Biochemist: A tryptophan on one of the target's helices stands out at this site, with both helices of a 63-residue minibinder gathered around it. The target is a WbqC family protein from the Bacteroidota/Chlorobiota group.

Its sequence is: MIAVRPPEYFPRLAYVALMMHVDRFVLADTFQYSRQSYQNRTRVRNPDGWQWMSIPLKGGQHGRPIRAVEIDQRTVWLKKHWRALEYNYRSSPYFEWYEPDLRPFFGRTWTHLAEATVASVELVCRMLGLDVSRVRASSLPGSPATTVDVVRVVGGQTLIAPEDVVPVERHHMEDVVAFRYEEPTYRQNFAGFEPGQSVLDVLFNYGPEALAVIEQGLPRLHPS

The starting binder is: MTKSEQVKELYEAVNELRNRLLKEAKGDVELREEIRKEFLPILEGLWALWRKLQREEEREARQ

This is the structural model for those sequences.
Amino acid sequence: MIAVRPPEYFPRLAYVALMMHVDRFVLADTFQYSRQSYQNRTRVRNPDGWQWMSIPLKGGQHGRPIRAVEIDQRTVWLKKHWRALEYNYRSSPYFEWYEPDLRPFFGRTWTHLAEATVASVELVCRMLGLDVSRVRASSLPGSPATTVDVVRVVGGQTLIAPEDVVPVERHHMEDVVAFRYEEPTYRQNFAGFEPGQSVLDVLFNYGPEALAVIEQGLPRLHPS
Amino acid sequence: MTKSEQVKELYEAVNELRNRLLKEAKGDVELREEIRKEFLPILEGLWALWRKLQREEEREARQ
């Protein structure tokens, strides 16, 4: 099983759950950058609901491959994001535990979007203890820029893809399995529940049980 | 290396082993449940010890 997905900034539970279902996860940094996506932003909880943490981009990024997209260096986004995490999660059970892992990410300079978002995926995997093979599409022979070409280069693998993209992928290849994920309700460190948060939200509230919470959103097997 | 850092390294090694065993037990629901059950109190104990040591080290560092 192989998945091929754009790198996302501190991704949501469904993204991580997909990684748990594959032998190899390809970070598609060769694909075209998509505005209004999770490629440069994520949600985090706050007392009033939730807020975006968005990586600011230079103008003129339209039509560029993700690995070529540049971060706007005129803003202090790293400091803003760290303050948002610290302010909103300092009272959570596991924030102190993960703080030494996260602080270096926000204490360095990032010039390109893909370098920051790939690093955020690697960091989340380390924090979860998730041992899945991860590779950037740009590091594969020929730097394949479509899902079909990635699967051809990797060779002989079934593609597993989010349910909403399966019809598109099946126009180009036969060996495609739909991935269905229903995000679980879980305890957050503020009143109520806000779906669609970064996996950091589950990590800060659940620590070693975070993967078990993520797995609760996987479909149950039903006898036919 | 501080005492809390040593405990955190041990926690990370234990958690890596748990996740490797879970991966090797793919498709065996009963075994995966048993692995989670047995590892949880070990990981929670190491985390609790880490937290205690971390607070003591921070208190000493302010002196």

Structural biologist: Every structure and binding outcome here is a computed prediction, with no measurement behind it. That tryptophan is the target's Trp97, met by Lys8 and Tyr11 from the binder's first helix and Trp47 and Trp50 from its second. The binder also reaches the target's loops around Gly129 and Pro208, and forms salt bridges with the target's Glu96, Asp101 and Glu215.

Biochemist: The first mutant changes the binder's glutamate 12 to tyrosine. What happens?

Structural biologist: Predicted binding is stronger. The glutamate, on the first helix, sits near the target's Asp101, which is also negative. Tyrosine hydrogen-bonds to that aspartate and rests against both it and the target's Arg126, so the gain probably comes from trading repulsion for a close fit. This mutant becomes the current lead.

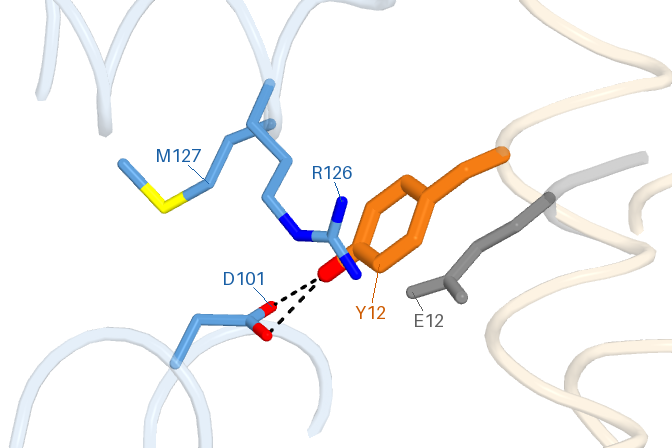
Glutamate 12 (gray) to tyrosine (orange), with the target's Asp101, Arg126 and Met127 in blue. The close-ups each come from a single predicted structure, whose polar contacts are dashed; the text counts only contacts that most of the models share.

Biochemist: With that tyrosine in place, what about asparagine 19 to glutamine?

Structural biologist: That weakens predicted binding, so asparagine stays. From the first helix, Asn19 hydrogen-bonds to the target's backbone at Leu128 and Gly129. Glutamine touches the target's Gly129 and Leu211 but loses those bonds, perhaps because its extra carbon carries the amide out of position.

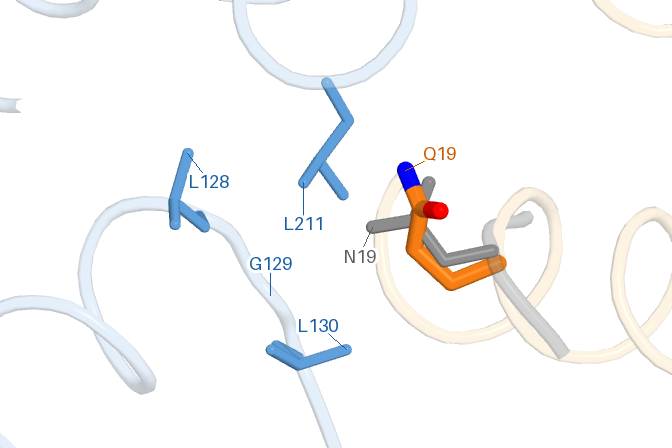
Asparagine 19 to glutamine, beside the target's Leu128, Gly129, Leu130 and Leu211.

Biochemist: And glutamate 16 to arginine, on the same helix?

Structural biologist: The mutant is predicted to bind more strongly and takes over as the current lead. Both side chains lie against the target's Gly129 and Asp131, but glutamate brings a negative charge close to that aspartate. Arginine plausibly helps by removing the repulsion, although it shows no salt bridge of its own. The binder's Tyr12 also gains contact with the target's Met127.

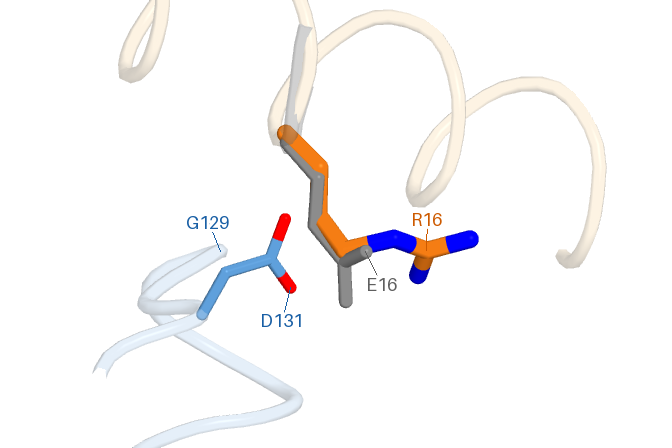
Glutamate 16 to arginine, with the target's Gly129 and Asp131.

Biochemist: What does arginine 16 to aspartate do?

Structural biologist: Predicted binding is far weaker. Arginine lies along the target's loop, whereas the aspartate mutant cannot be placed on the target with confidence, leaving no reliable contacts to read. Renewed repulsion from the target's Asp131 is a reasonable guess. Arg16 is kept.

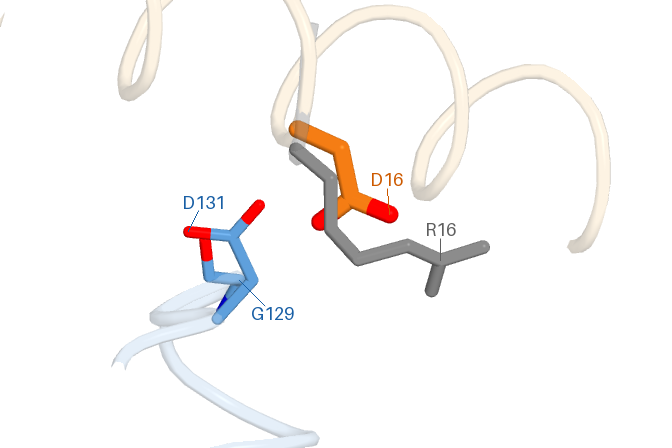
Arginine 16 to aspartate, shown with the target's Gly129 and Asp131.

Biochemist: How does tyrosine 12 to leucine fare?

Structural biologist: It binds much more weakly in the prediction, and tyrosine stays. The ring spans the target's Asp101, Arg126 and Met127, while leucine only grazes Arg126 and leaves the aspartate without its partner at this position. Salt bridges from the binder's Arg20 to the target's Asp131, and from the binder's Arg51 to the target's Glu96, also disappear, which may add to the cost.

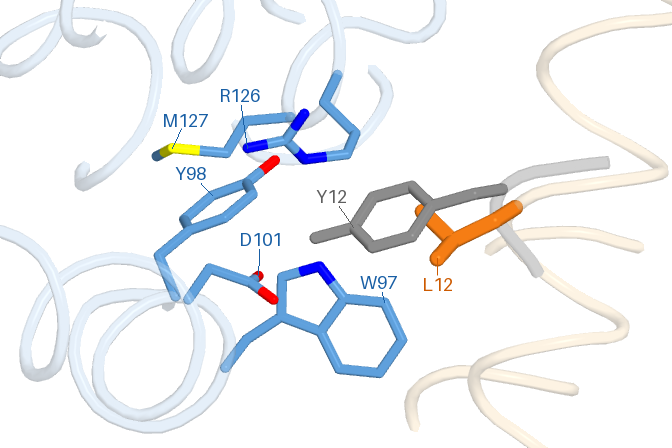
Tyrosine 12 to leucine, among the target's Trp97, Tyr98, Asp101, Arg126 and Met127.

Biochemist: On the second helix, what about arginine 36 to lysine?

Structural biologist: Modelled binding is weaker, so the current lead stands. Either residue forms a salt bridge with the target's Glu215, and the local contacts don't explain the difference. Elsewhere, the binder's Arg18 and Leu40 lose contacts with the target's Pro208, and the binder's Glu44 comes near the target's Glu209. Those shifts might contribute.

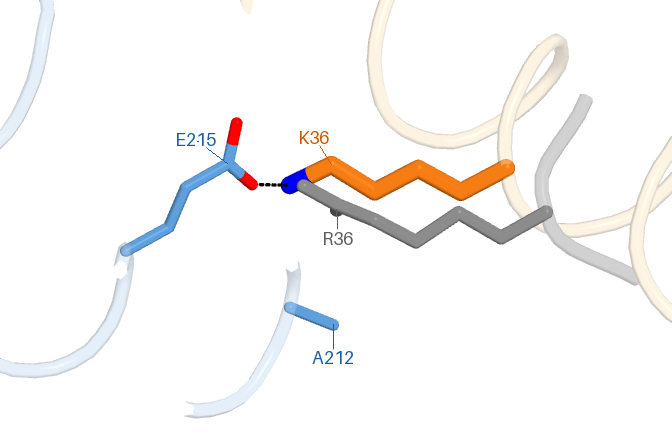
Arginine 36 to lysine, near the target's Ala212 and Glu215.

Biochemist: And lysine 26 to isoleucine, in the binder's connecting loop?

Structural biologist: Predicted binding is about the same. Lysine leans on the target's Leu221, and isoleucine finds no lasting partner, which suggests that this contact contributes little. The replacement is not carried forward.

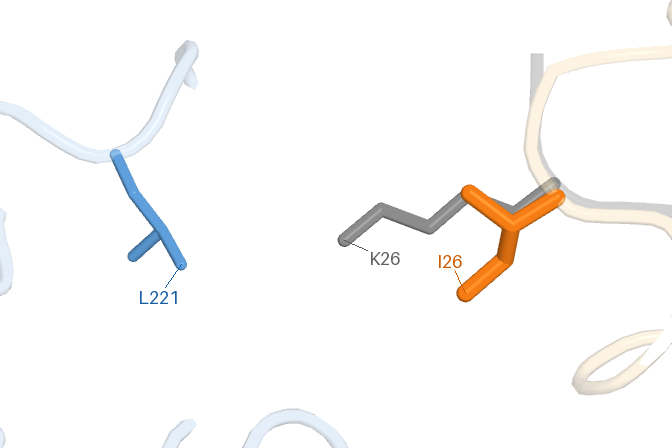
Lysine 26 to isoleucine, with the target's Leu221.

Biochemist: What does tyrosine 12 to isoleucine do?

Structural biologist: Predicted binding is weaker, so the replacement is not kept. Isoleucine loses the ring's contacts with the target's Asp101, Arg126 and Met127 and finds no stable substitute. Like leucine, it probably lacks the reach or charge to engage this patch.

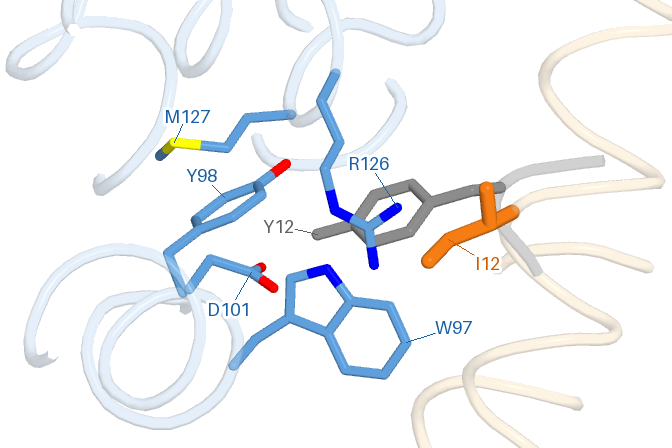
Tyrosine 12 to isoleucine, with the target's Trp97, Tyr98, Asp101, Arg126 and Met127.

Biochemist: What comes of asparagine 19 to methionine?

Structural biologist: There is no real change in predicted binding, and asparagine remains. Methionine gives up the backbone hydrogen bonds but settles against the target's Met20, Gly129, Leu130 and Leu211. That broader nonpolar contact may repay the loss in a way that glutamine's does not.

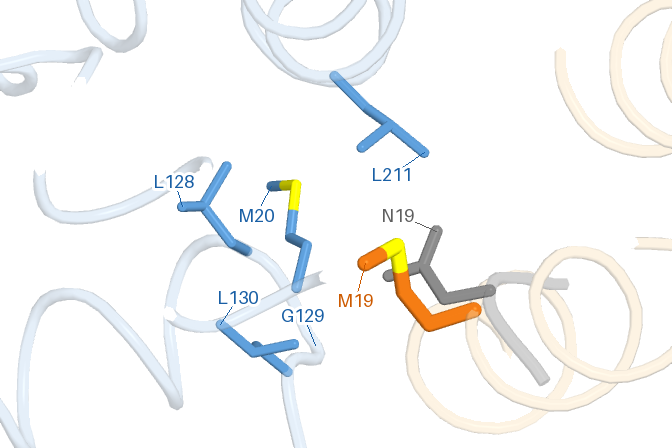
Asparagine 19 to methionine, amid the target's Met20, Leu128, Gly129, Leu130 and Leu211.

Biochemist: How about arginine 51 to lysine?

Structural biologist: The prediction puts it level with the current lead, which keeps arginine. Arg51, on the second helix, forms a salt bridge with the target's Glu96, whereas lysine hardly reaches it. That bridge seems dispensable, as ion pairs exposed to water often are.

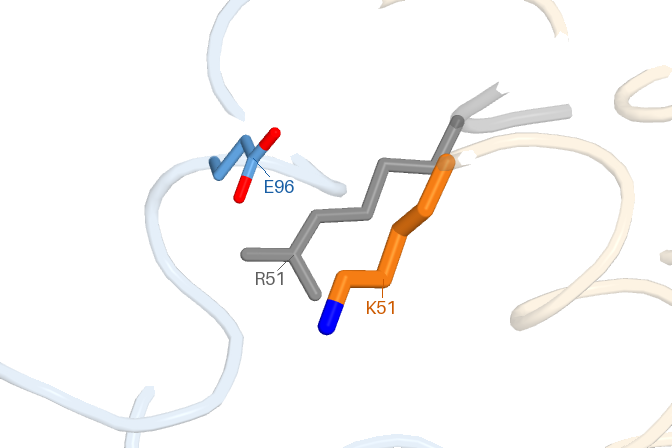
Arginine 51 to lysine, beside the target's Glu96.

Biochemist: What happens with tryptophan 47 to isoleucine?

Structural biologist: Predicted binding is far stronger, making this the current lead. In the previous lead, this second-helix tryptophan rests only against the target's Trp97. Isoleucine keeps that contact and adds the target's Tyr94 and Pro208, while the binder's Glu44 gains a hydrogen bond to Tyr94. The compact, branched side chain probably fits between those rings better and lets the helix seat more snugly.

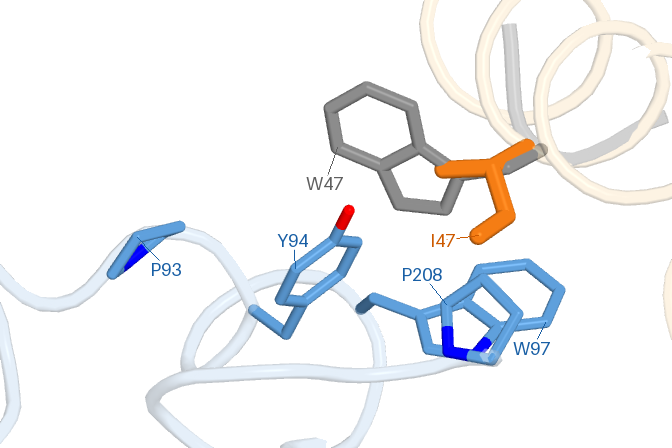
Tryptophan 47 to isoleucine, with the target's Pro93, Tyr94, Trp97 and Pro208.

Biochemist: On that background, what does tyrosine 12 to phenylalanine do?

Structural biologist: It leaves predicted binding essentially unchanged, and tyrosine is retained. Phenylalanine still lies against the target's Asp101 and Arg126, without the hydrogen bond or the Met127 contact. The ring therefore appears to matter more than its hydroxyl.

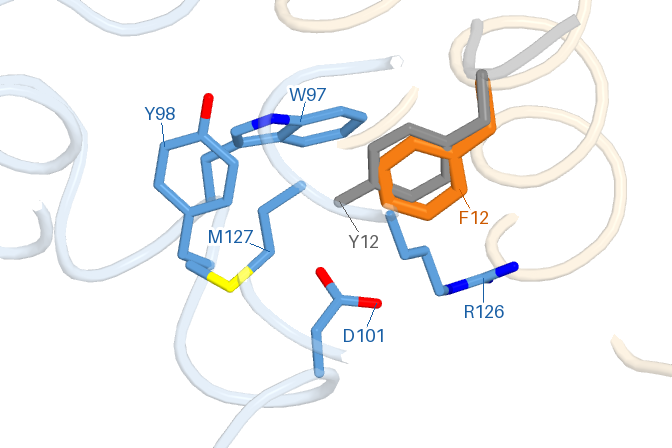
Tyrosine 12 to phenylalanine, near the target's Trp97, Tyr98, Asp101, Arg126 and Met127.

Biochemist: And arginine 36 to leucine?

Structural biologist: Computed binding holds steady, so the current lead is unchanged. Leucine loses the salt bridge to the target's Glu215 and makes no persistent contact in its place. This lead apparently does not need a charge here, which also suggests that lysine's earlier cost arises from something other than that bridge.

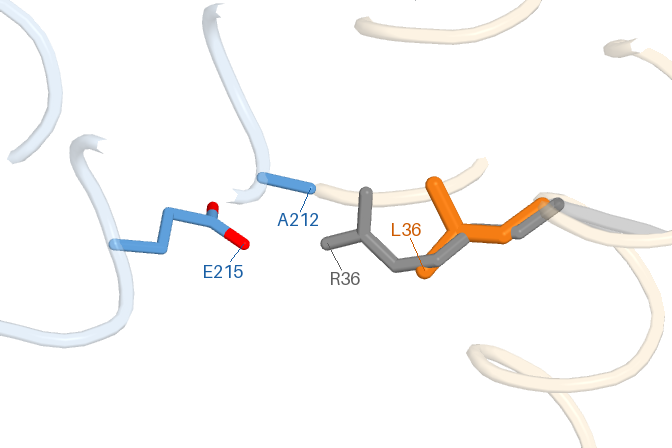
Arginine 36 to leucine, with the target's Ala212 and Glu215.

Biochemist: What about tyrosine 12 to lysine?

Structural biologist: The two are comparable in predicted binding, and tyrosine stays. Lysine exchanges the ring's contacts for a salt bridge with the target's Asp101, while the binder's Lys8, Glu9 and Arg16 lose some contact nearby. An opposite charge seems to be another way of engaging that aspartate.

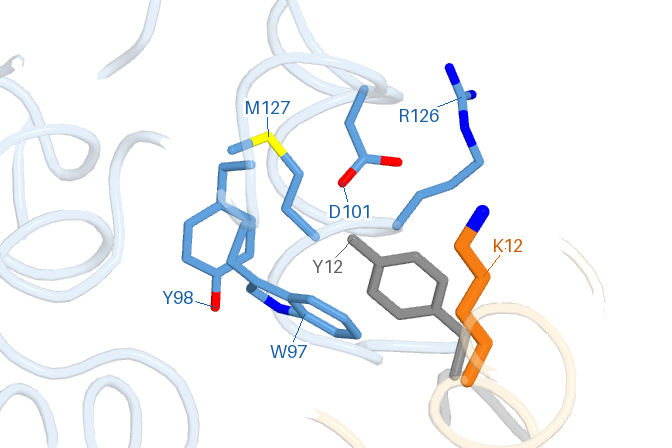
Tyrosine 12 to lysine, with the target's Trp97, Tyr98, Asp101, Arg126 and Met127.

Biochemist: How does tryptophan 50 to methionine fare?

Structural biologist: Predicted binding is much weaker, and tryptophan is kept. From the second helix, its broad ring covers the target's Glu96, Trp97 and Pro100, while methionine touches only Trp97. The binder's Lys8, Glu44 and Arg51 also lose contacts, so the ring may steady the surrounding interface.

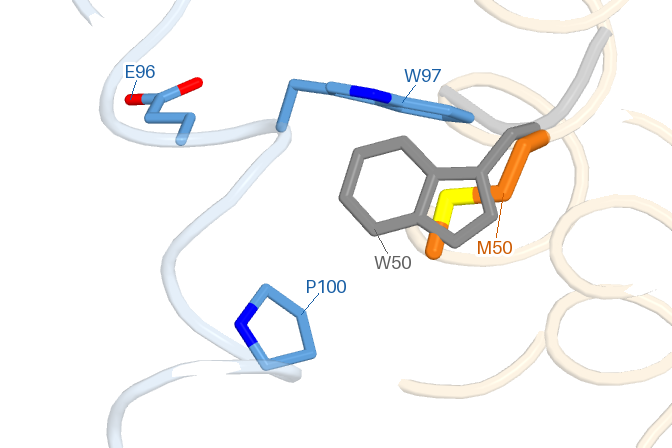
Tryptophan 50 to methionine, with the target's Glu96, Trp97 and Pro100.

Biochemist: And glutamate 9 to histidine, on the first helix?

Structural biologist: Predicted binding is much the same, so glutamate remains. Its salt bridge with the target's Arg126 vanishes in the mutant and histidine finds no regular partner, suggesting another dispensable ion pair.

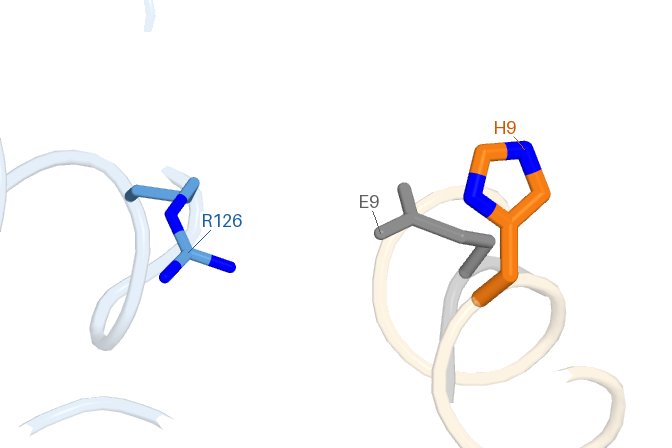
Glutamate 9 to histidine, beside the target's Arg126.

Biochemist: Which design comes out best overall?

Structural biologist: The one carrying glutamate 12 to tyrosine, glutamate 16 to arginine and tryptophan 47 to isoleucine. Its predicted binding is far stronger than the starting binder's, and its interface is modelled with confidence.

Its sequence is: MTKSEQVKELYYAVNRLRNRLLKEAKGDVELREEIRKEFLPILEGLIALWRKLQREEEREARQ

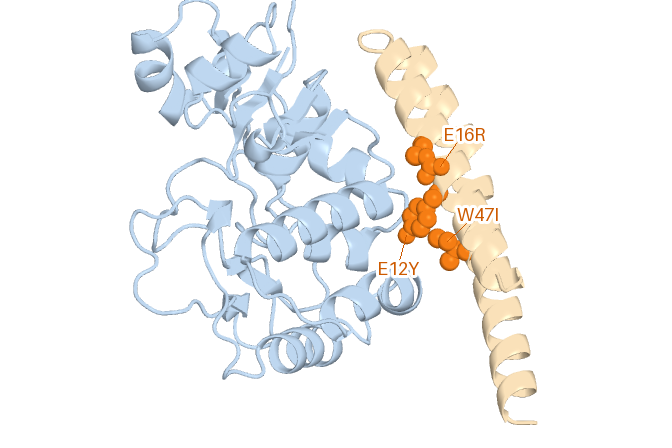
The final complex, with the target pale blue, the binder pale orange and the replaced side chains as orange spheres.

Biochemist: So what does this target want from a binder?

Structural biologist: The predictions favor a close fit around the target's Trp97: a compact, branched hydrophobic side chain at binder position 47 and a broad tryptophan ring at 50. Position 12 does best with an aromatic ring or a lysine facing the target's Asp101, and 16 with arginine near the target's Asp131. At 19, either asparagine's hydrogen bonds to the backbone or methionine's broader contact serves. The salt bridges from 9, 36 and 51 each look optional. The predictions disfavor acidic residues at 12 and 16, leucine or isoleucine at 12, glutamine at 19, lysine at 36, tryptophan at 47 and methionine at 50.